Interviewer: The target is a Caryophyllales protein containing a bifunctional inhibitor/plant lipid transfer protein/seed storage helical domain.

Target sequence: MVVVIGLAQQAHGKPTKVCGVPVSSLSLCLPSVKQPNPPSPSPQCCDVLKPIAQDTEKCLCSYATSPLLGRFGIDKGLFLALPKKCGLPDCPPN

Starting minibinder: SEEEEAKRIAKELERIFDELEKEVDEEYSEEIEEFKEELKRIIRESPNNRLPFDKLFLQFLFWYIQEVEQ

Folding the sequences together gives this model.
């Protein structure tokens, strides 16, 4: 559903897409990027990541530099390693 | 178990919401209160399913980065 808040733009309330990807889809990958004891990414998580275009991947990967990941318990190393665990290209180094 | 994971992330969300609400300007604290109310609803309605908690977690993270951190 497109109403998903347009475009990560600042609709009041909660964003439903990030970099054009539904948050509900990205949430399938959340367990695999948090310590402790992260499971390997599920097939469903990897299925969300596989069709992502390169510029969408670059957009998502850019969040790895946010200092907030640690406050939210997201491990930067796991975040950056996730695409490779799904058989996808690594995040660009910059 | 999924039930234990749901409980863990719900507690983590409570902590993050309370902590960051104290750090932001008043205009943003009103929006954080809305996130807190949604968390209470999820706890009442689907306490054993982690998916709604994971979704709310990401919604808050990206809202915070996009609106508050900027």
């Amino acid at each position: 559903m497109v109403v998903v808040i347009g475009l990560a733009q600042q609709a009041h309330g909660k964003p439903t897409k990030v970099c054009g990807v539904p948050v509900s889809s990205l949430s399938l990958c959340l367990p695999s990027v948090k310590q402790p004891n992260p499971p390997s990414p599920s097939p469903q998580c990897c299925d969300v990541l596989k069709p992502i275009a390169q510029d969408t991947e670059k957009c998502l990967c850019s969040y790895a530099t946010s200092p907030l990941l640690g406050r939210f318990g997201i491990d930067k190393g796991l975040f950056l390693a996730l695409p490779k665990k799904c058989g996808l290209p690594d995040c660009p180094p910059n | 178990s999924e039930e234990e994971e749901a409980k863990r992330i719900a507690k983590e969300l409570e902590r993050i919401f309370d902590e960051l609400e104290k750090e932001v300007d008043e205009e943003y604290s009103e929006e954080i209160e809305e996130f807190k109310e949604e968390l209470k609803r999820i706890i009442r309605e689907s306490p054993n399913n982690r998916l709604p908690f994971d979704k709310l977690f990401l919604q808050f993270l990206f809202w915070y980065i996009q609106e508050v951190e900027q």

Every structure and outcome here comes from computation, not from an assay.

The first step changes the binder's D to T at position 54, F to H at 60 and Q to R at 66. True or false: predicted binding falls below that of the incumbent, our starting design.

Designer: True, far below. In the incumbent, these third-helix residues meet the target's L30, F72 and Y63, respectively, the last through a hydrogen bond. The variant has no reliable pose, so the damage cannot be traced to one change.

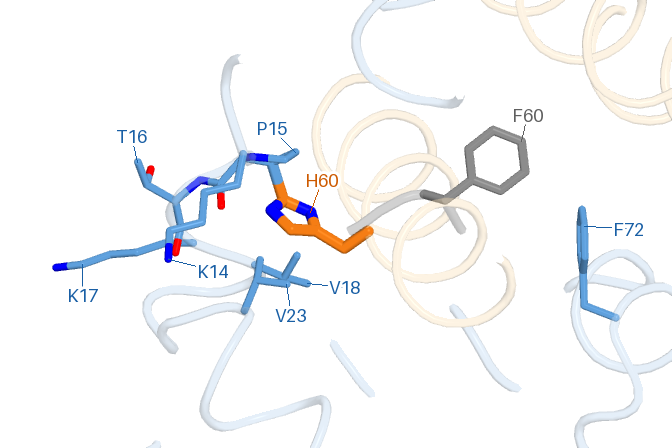
F to H at position 60 near target V23 and F72, with the old side chain gray, the new one orange and target residues blue. The close-ups each come from a single predicted structure, whose polar contacts are dashed; some don't hold up in repeat predictions, and the text doesn't count them.

Interviewer: Does F to Y at position 62 hurt predicted binding?

Designer: Yes, it hurts. The third-helix ring keeps target V18 and Y63 and adds P15, while binder K55 gains target V23. But binder W63 loses P15. The added hydroxyl may suit this largely nonpolar patch poorly, or crowd its neighbor.

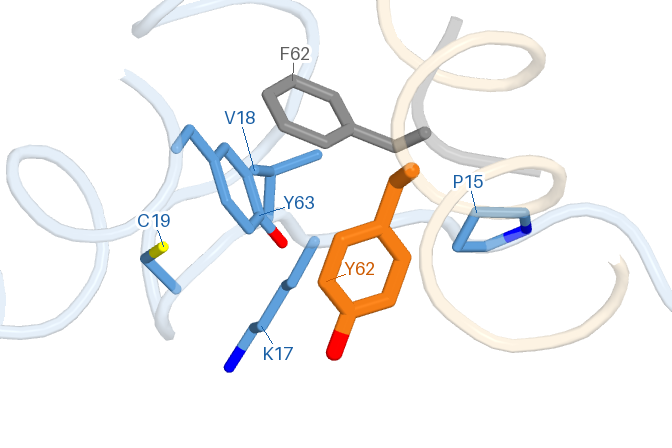
F to Y at position 62, with target P15, V18 and Y63.

Interviewer: Following I to F at position 9 and E to D at 38, how does the binder compare?

Designer: It is predicted to bind comparably, so the incumbent stays. In the first helix, F9 grazes target K34, where isoleucine had no steady contact. In the second, D38 turns simple contact with target K14 into a salt bridge. Binder E12 loses its bridge to K34, however, and nonpolar contacts shuffle, so gains and losses may cancel.

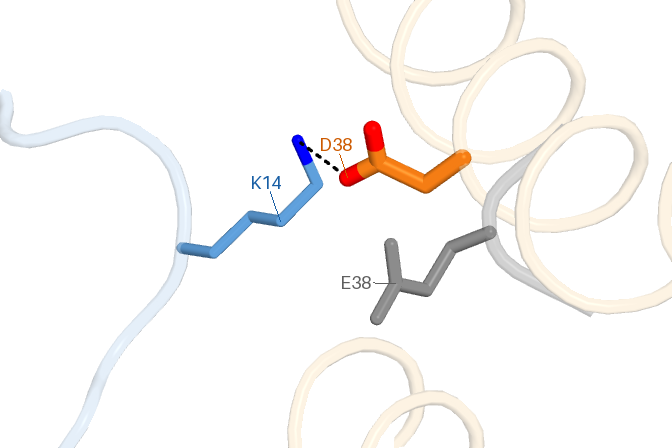
E to D at position 38, with target K14.

Interviewer: Do L to F at position 20 and D to Y at 54 make a stronger binder?

Designer: Yes, stronger in the prediction, and both carry forward. From the first helix, L20 touched only target F72, while F20 also reaches L68 and R71. Y54 keeps target L30 and adds P31, which binder R50 gives up; binder F57 loses target I74. Broad rings plausibly cover these nonpolar surfaces better, though neither change is tested alone.

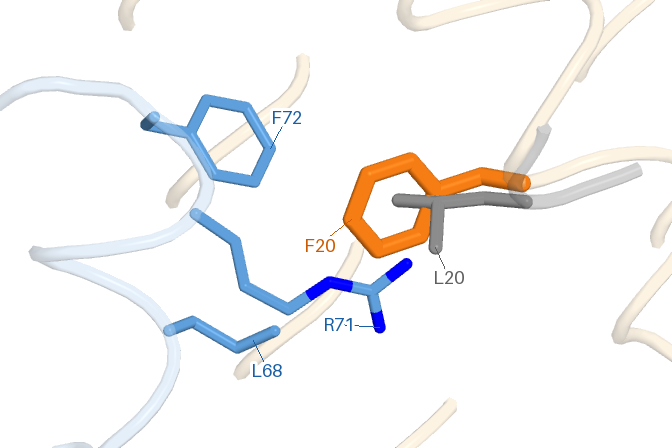
L to F at position 20, with target L68, R71 and F72.

Interviewer: What is the expected outcome of E to K at position 12, L to S at 61 and F to I at 62?

Designer: Probably much diminished binding. Reversing the charge at 12, in the first helix, removes a salt bridge to target K34. S61 still meets target F72 but offers little nonpolar surface, and I62 trades target Y63 for P15. Any of these could contribute.

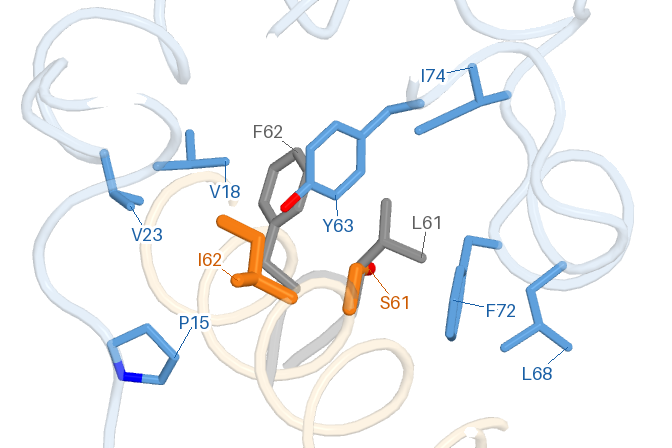
F to I at position 62 and L to S at 61, with target P15, V18, Y63 and F72.

Interviewer: True or false: with L to Y at position 58, the binder is predicted to bind less well than the incumbent.

Designer: True, far less well. From the third helix, L58 nestles among target V23, L26, S27 and L30. Tyrosine loses V23 and retains the rest. I infer that this spot suits a compact, branched side chain better than a long ring with a polar tip.

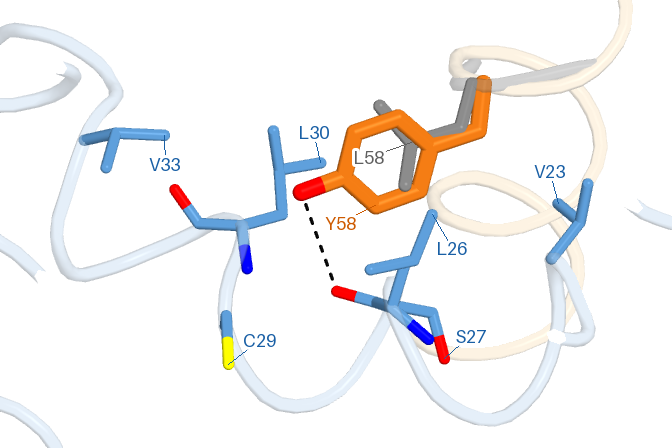
L to Y at position 58, with target V23, L26, S27 and L30.

Interviewer: Does Q to H at position 66 hurt?

Designer: No, it is predicted to help, and H66 joins the incumbent. Glutamine hydrogen-bonds to target Y63. Histidine keeps that bond and also rests against the tyrosine, so the gain probably comes from one side chain doing both jobs.

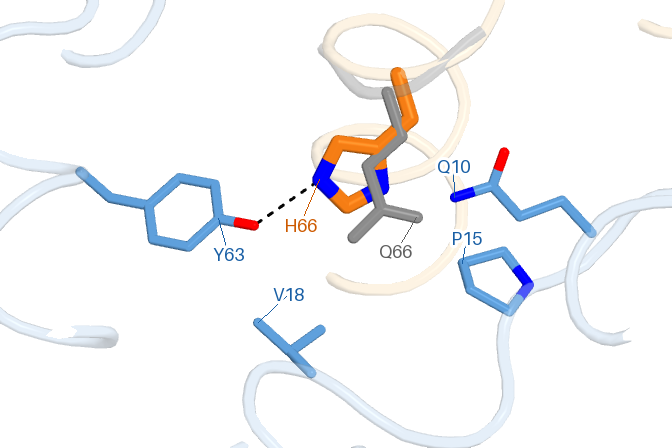
Q to H at position 66, with target V18 and Y63.

Interviewer: Following K to R at position 55, L to F at 58 and L to W at 61, how does it compare?

Designer: It is predicted to bind far worse. The original third-helix residues meet target S24, the patch around V23, and F72, respectively. All the replacements are bigger, so crowding is plausible, but the binder's placement is too uncertain to show it.

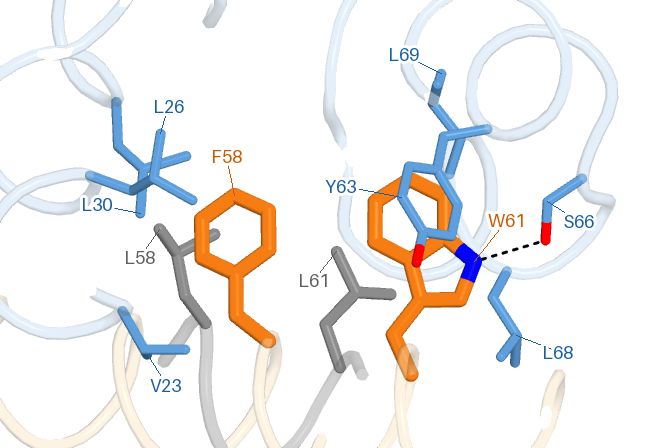
L to F at position 58 and L to W at 61, with target V23, L26, L30 and L68.

Interviewer: Is the variant with E to Y at position 38 and K to R at 55 stronger?

Designer: No, the prediction is much weaker, with no trustworthy arrangement of the complex. E38 lay against target K14, and K55 against target S24. Removing an acid beside a lysine could cost attraction, but R55 also appeared in the previous step, and neither change is isolated.

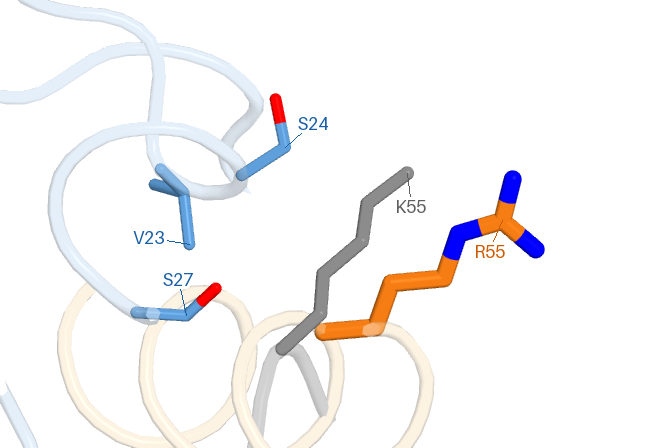
K to R at position 55, laid onto the earlier design's pose, with target V23, S24 and S27.

Interviewer: What do you expect from E to I at position 19, L to A at 58 and F to Y at 62?

Designer: Probably greatly diminished binding, and the pose is unresolved. Isoleucine cannot make the first-helix salt bridge from E19 to target R71, alanine would fill little of leucine's space, and Y62 was already unfavorable alone. Their shares are unknown.

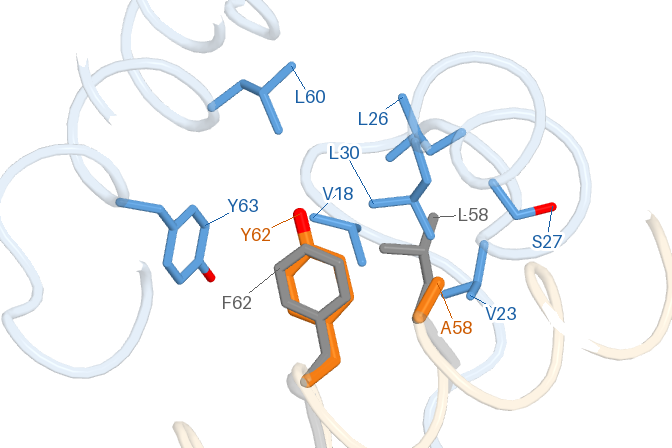
F to Y at position 62 and L to A at 58, with target V18, V23, L30 and Y63.

Interviewer: True or false: E to D at position 23 lowers predicted binding.

Designer: True. Both acids form a salt bridge from the first helix to target R71, so the contacts don't explain the drop. Aspartate is shorter and less favorable in helices, either of which might matter.

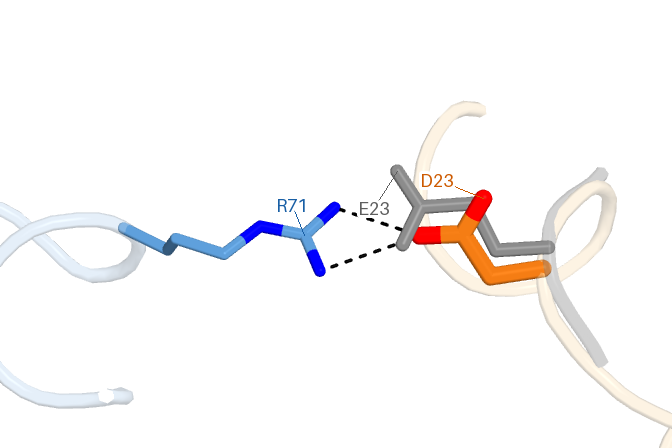
E to D at position 23, with target R71.

Interviewer: Does I to M at position 65 hurt?

Designer: Yes, predicted binding weakens. This third-helix residue keeps target Y63 and adds L68, while binder F57 swaps target K34 for I74. The extra reach brings no benefit, perhaps because flexible methionine costs more to hold still.

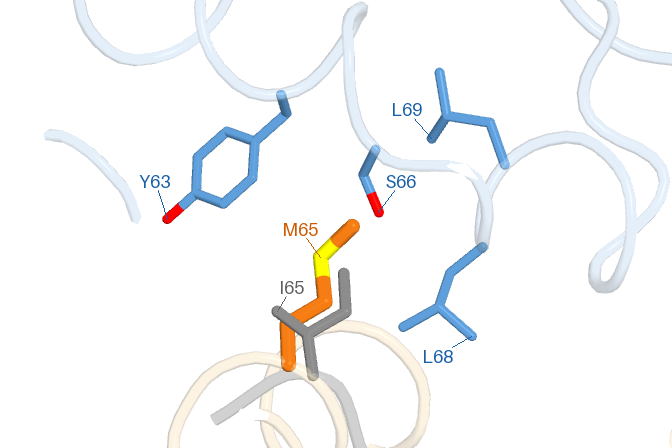
I to M at position 65, with target Y63 and L68.

Interviewer: Following L to P at position 61, where does the binder stand?

Designer: It is predicted to bind worse than the incumbent. P61 still touches target F72, but binder F20 loses target L68 and binder K55 loses target S24, while new contacts form elsewhere. Proline lacks the backbone hydrogen a helix needs, so distortion may explain the rearrangement.

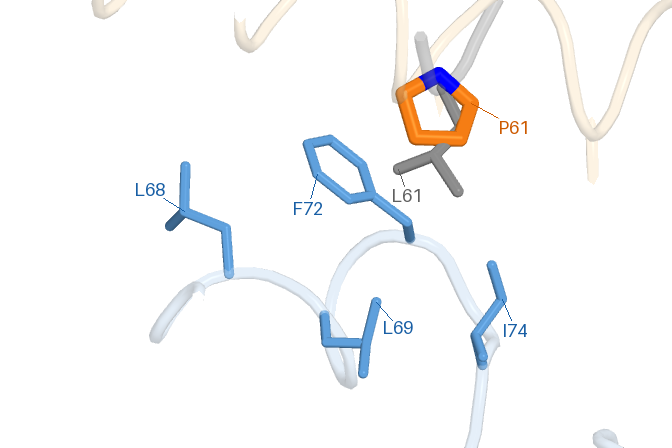
L to P at position 61, with target L68 and F72.

Interviewer: Do F to Y at position 35, Y to L at 64 and E to Y at 69 give a stronger binder?

Designer: Yes, far stronger by prediction, and all three enter the incumbent. In the second helix, Y35 stays against target K14. In the third, residue 64 shifts from target L68 to F72, Y69 replaces an acid against L68, and binder L61 now reaches L68 too. Better nonpolar coverage there is a reasonable inference, but the credit belongs to the set.

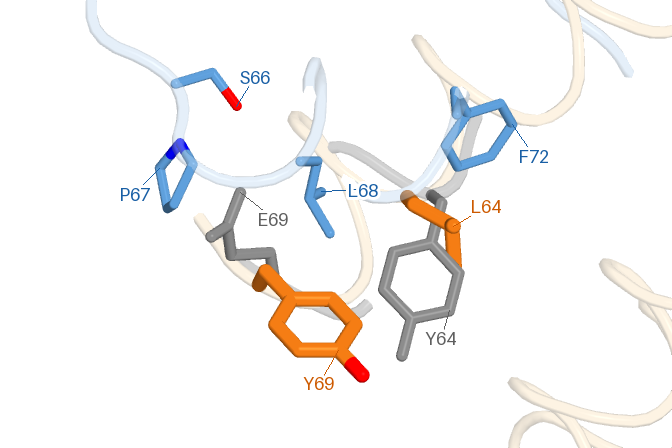
E to Y at position 69 and Y to L at 64, with target L68 and F72.

Interviewer: What is the expected outcome of E to P at position 34, Y to F at 54 and Q to R at 59?

Designer: Probably much weaker binding, with no dependable pose. E34 only brushed target K14, but proline could disturb the second helix. Y54 covered target L30 and P31. Q59 hydrogen-bonded to the backbone of target P15 and touched K14, which arginine might repel. These remain possibilities.

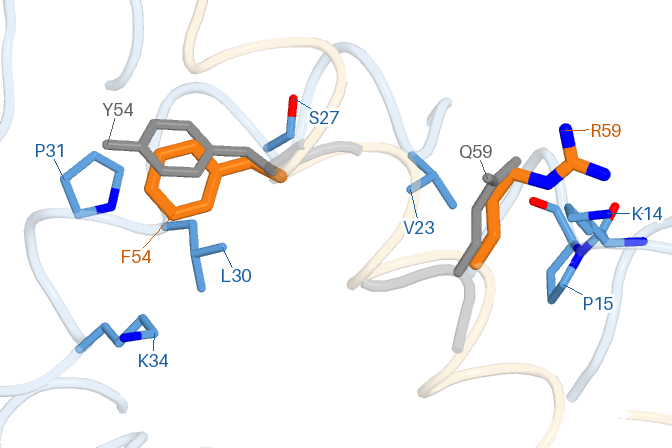
Y to F at position 54 and Q to R at 59, laid onto the earlier design's pose, with target K14, P15, L30 and P31.

Interviewer: True or false: with L to I at position 61, L to Y at 64 and Y to I at 69, predicted binding falls.

Designer: True, sharply. I61 keeps target F72 but loses L68, as binder F20 and I65 also do. Y64 touches both target residues, and I69 stays on L68. Together the changes seem to upset the fit around that leucine.

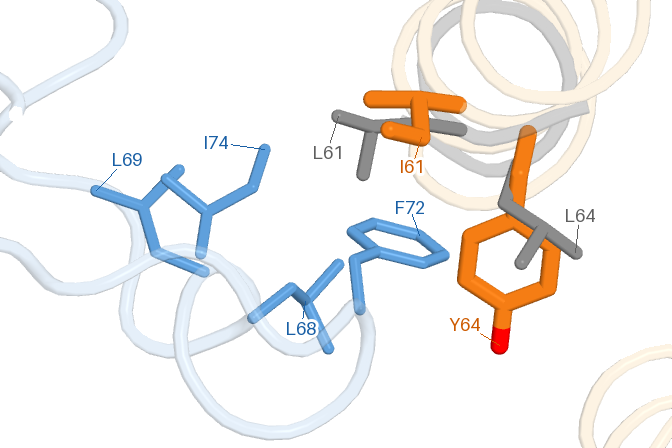
L to I at position 61 and L to Y at 64, with target L68 and F72.

Interviewer: Do E to L at position 34 and L to P at 58 hurt?

Designer: Yes, badly in the prediction, which finds no convincing placement. The glutamate had only marginal contact with target K14, whereas proline at 58 removes a well-seated leucine and may bend the third helix. I suspect the proline, though the changes come together.

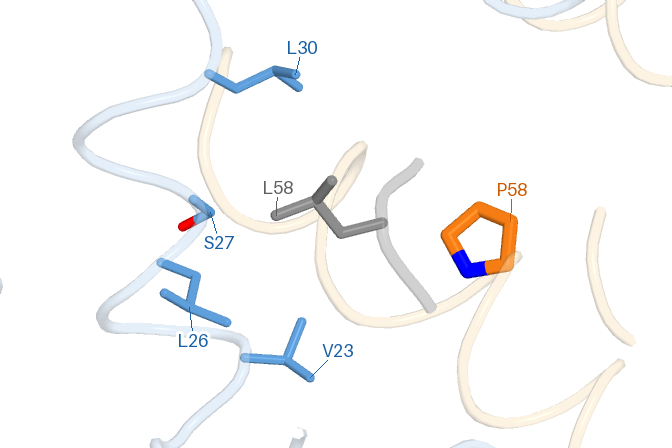
L to P at position 58, laid onto the earlier design's pose, with target V23, L26, S27 and L30.

Interviewer: Which design is best overall?

Designer: The incumbent carrying F20, Y35, Y54, L64, H66 and Y69. It is predicted to bind far better than the start, with a confidently modelled interface.

Final sequence: SEEEEAKRIAKELERIFDEFEKEVDEEYSEEIEEYKEELKRIIRESPNNRLPFYKLFLQFLFWLIHEVYQ

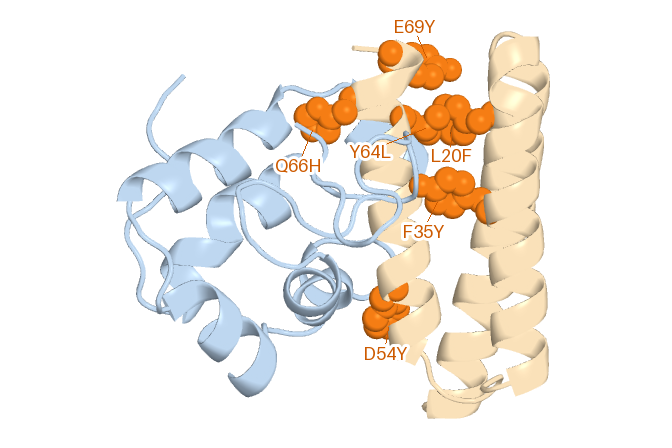
The whole final complex, with the target pale blue, the binder pale orange and side chains that differ from the start as orange spheres.

Interviewer: What does this target want from a binder?

Designer: The predictions favor a largely nonpolar third helix, with L58 against target V23, L26 and L30, F62 against V18 and Y63, and I65 against Y63 and L68. Binder F20, F57, F60, L61, L64 and Y69 cover the target's L68 and F72 region, while Y54 covers L30 and P31. The evidence for F20, Y54, L64 and Y69 comes only from grouped changes.

Polar partners complete the modelled interface: histidine at 66 for target Y63, glutamine at 59 for the P15 backbone, and glutamates at 19 and 23 for R71 and at 12 for K34.

Taken singly, the predictions disfavor tyrosine at 58 or 62, proline at 61, methionine at 65 and aspartate at 23. Every variant replacing L58 or L61 fares worse, though most carry other changes, so the predictions favor keeping both leucines.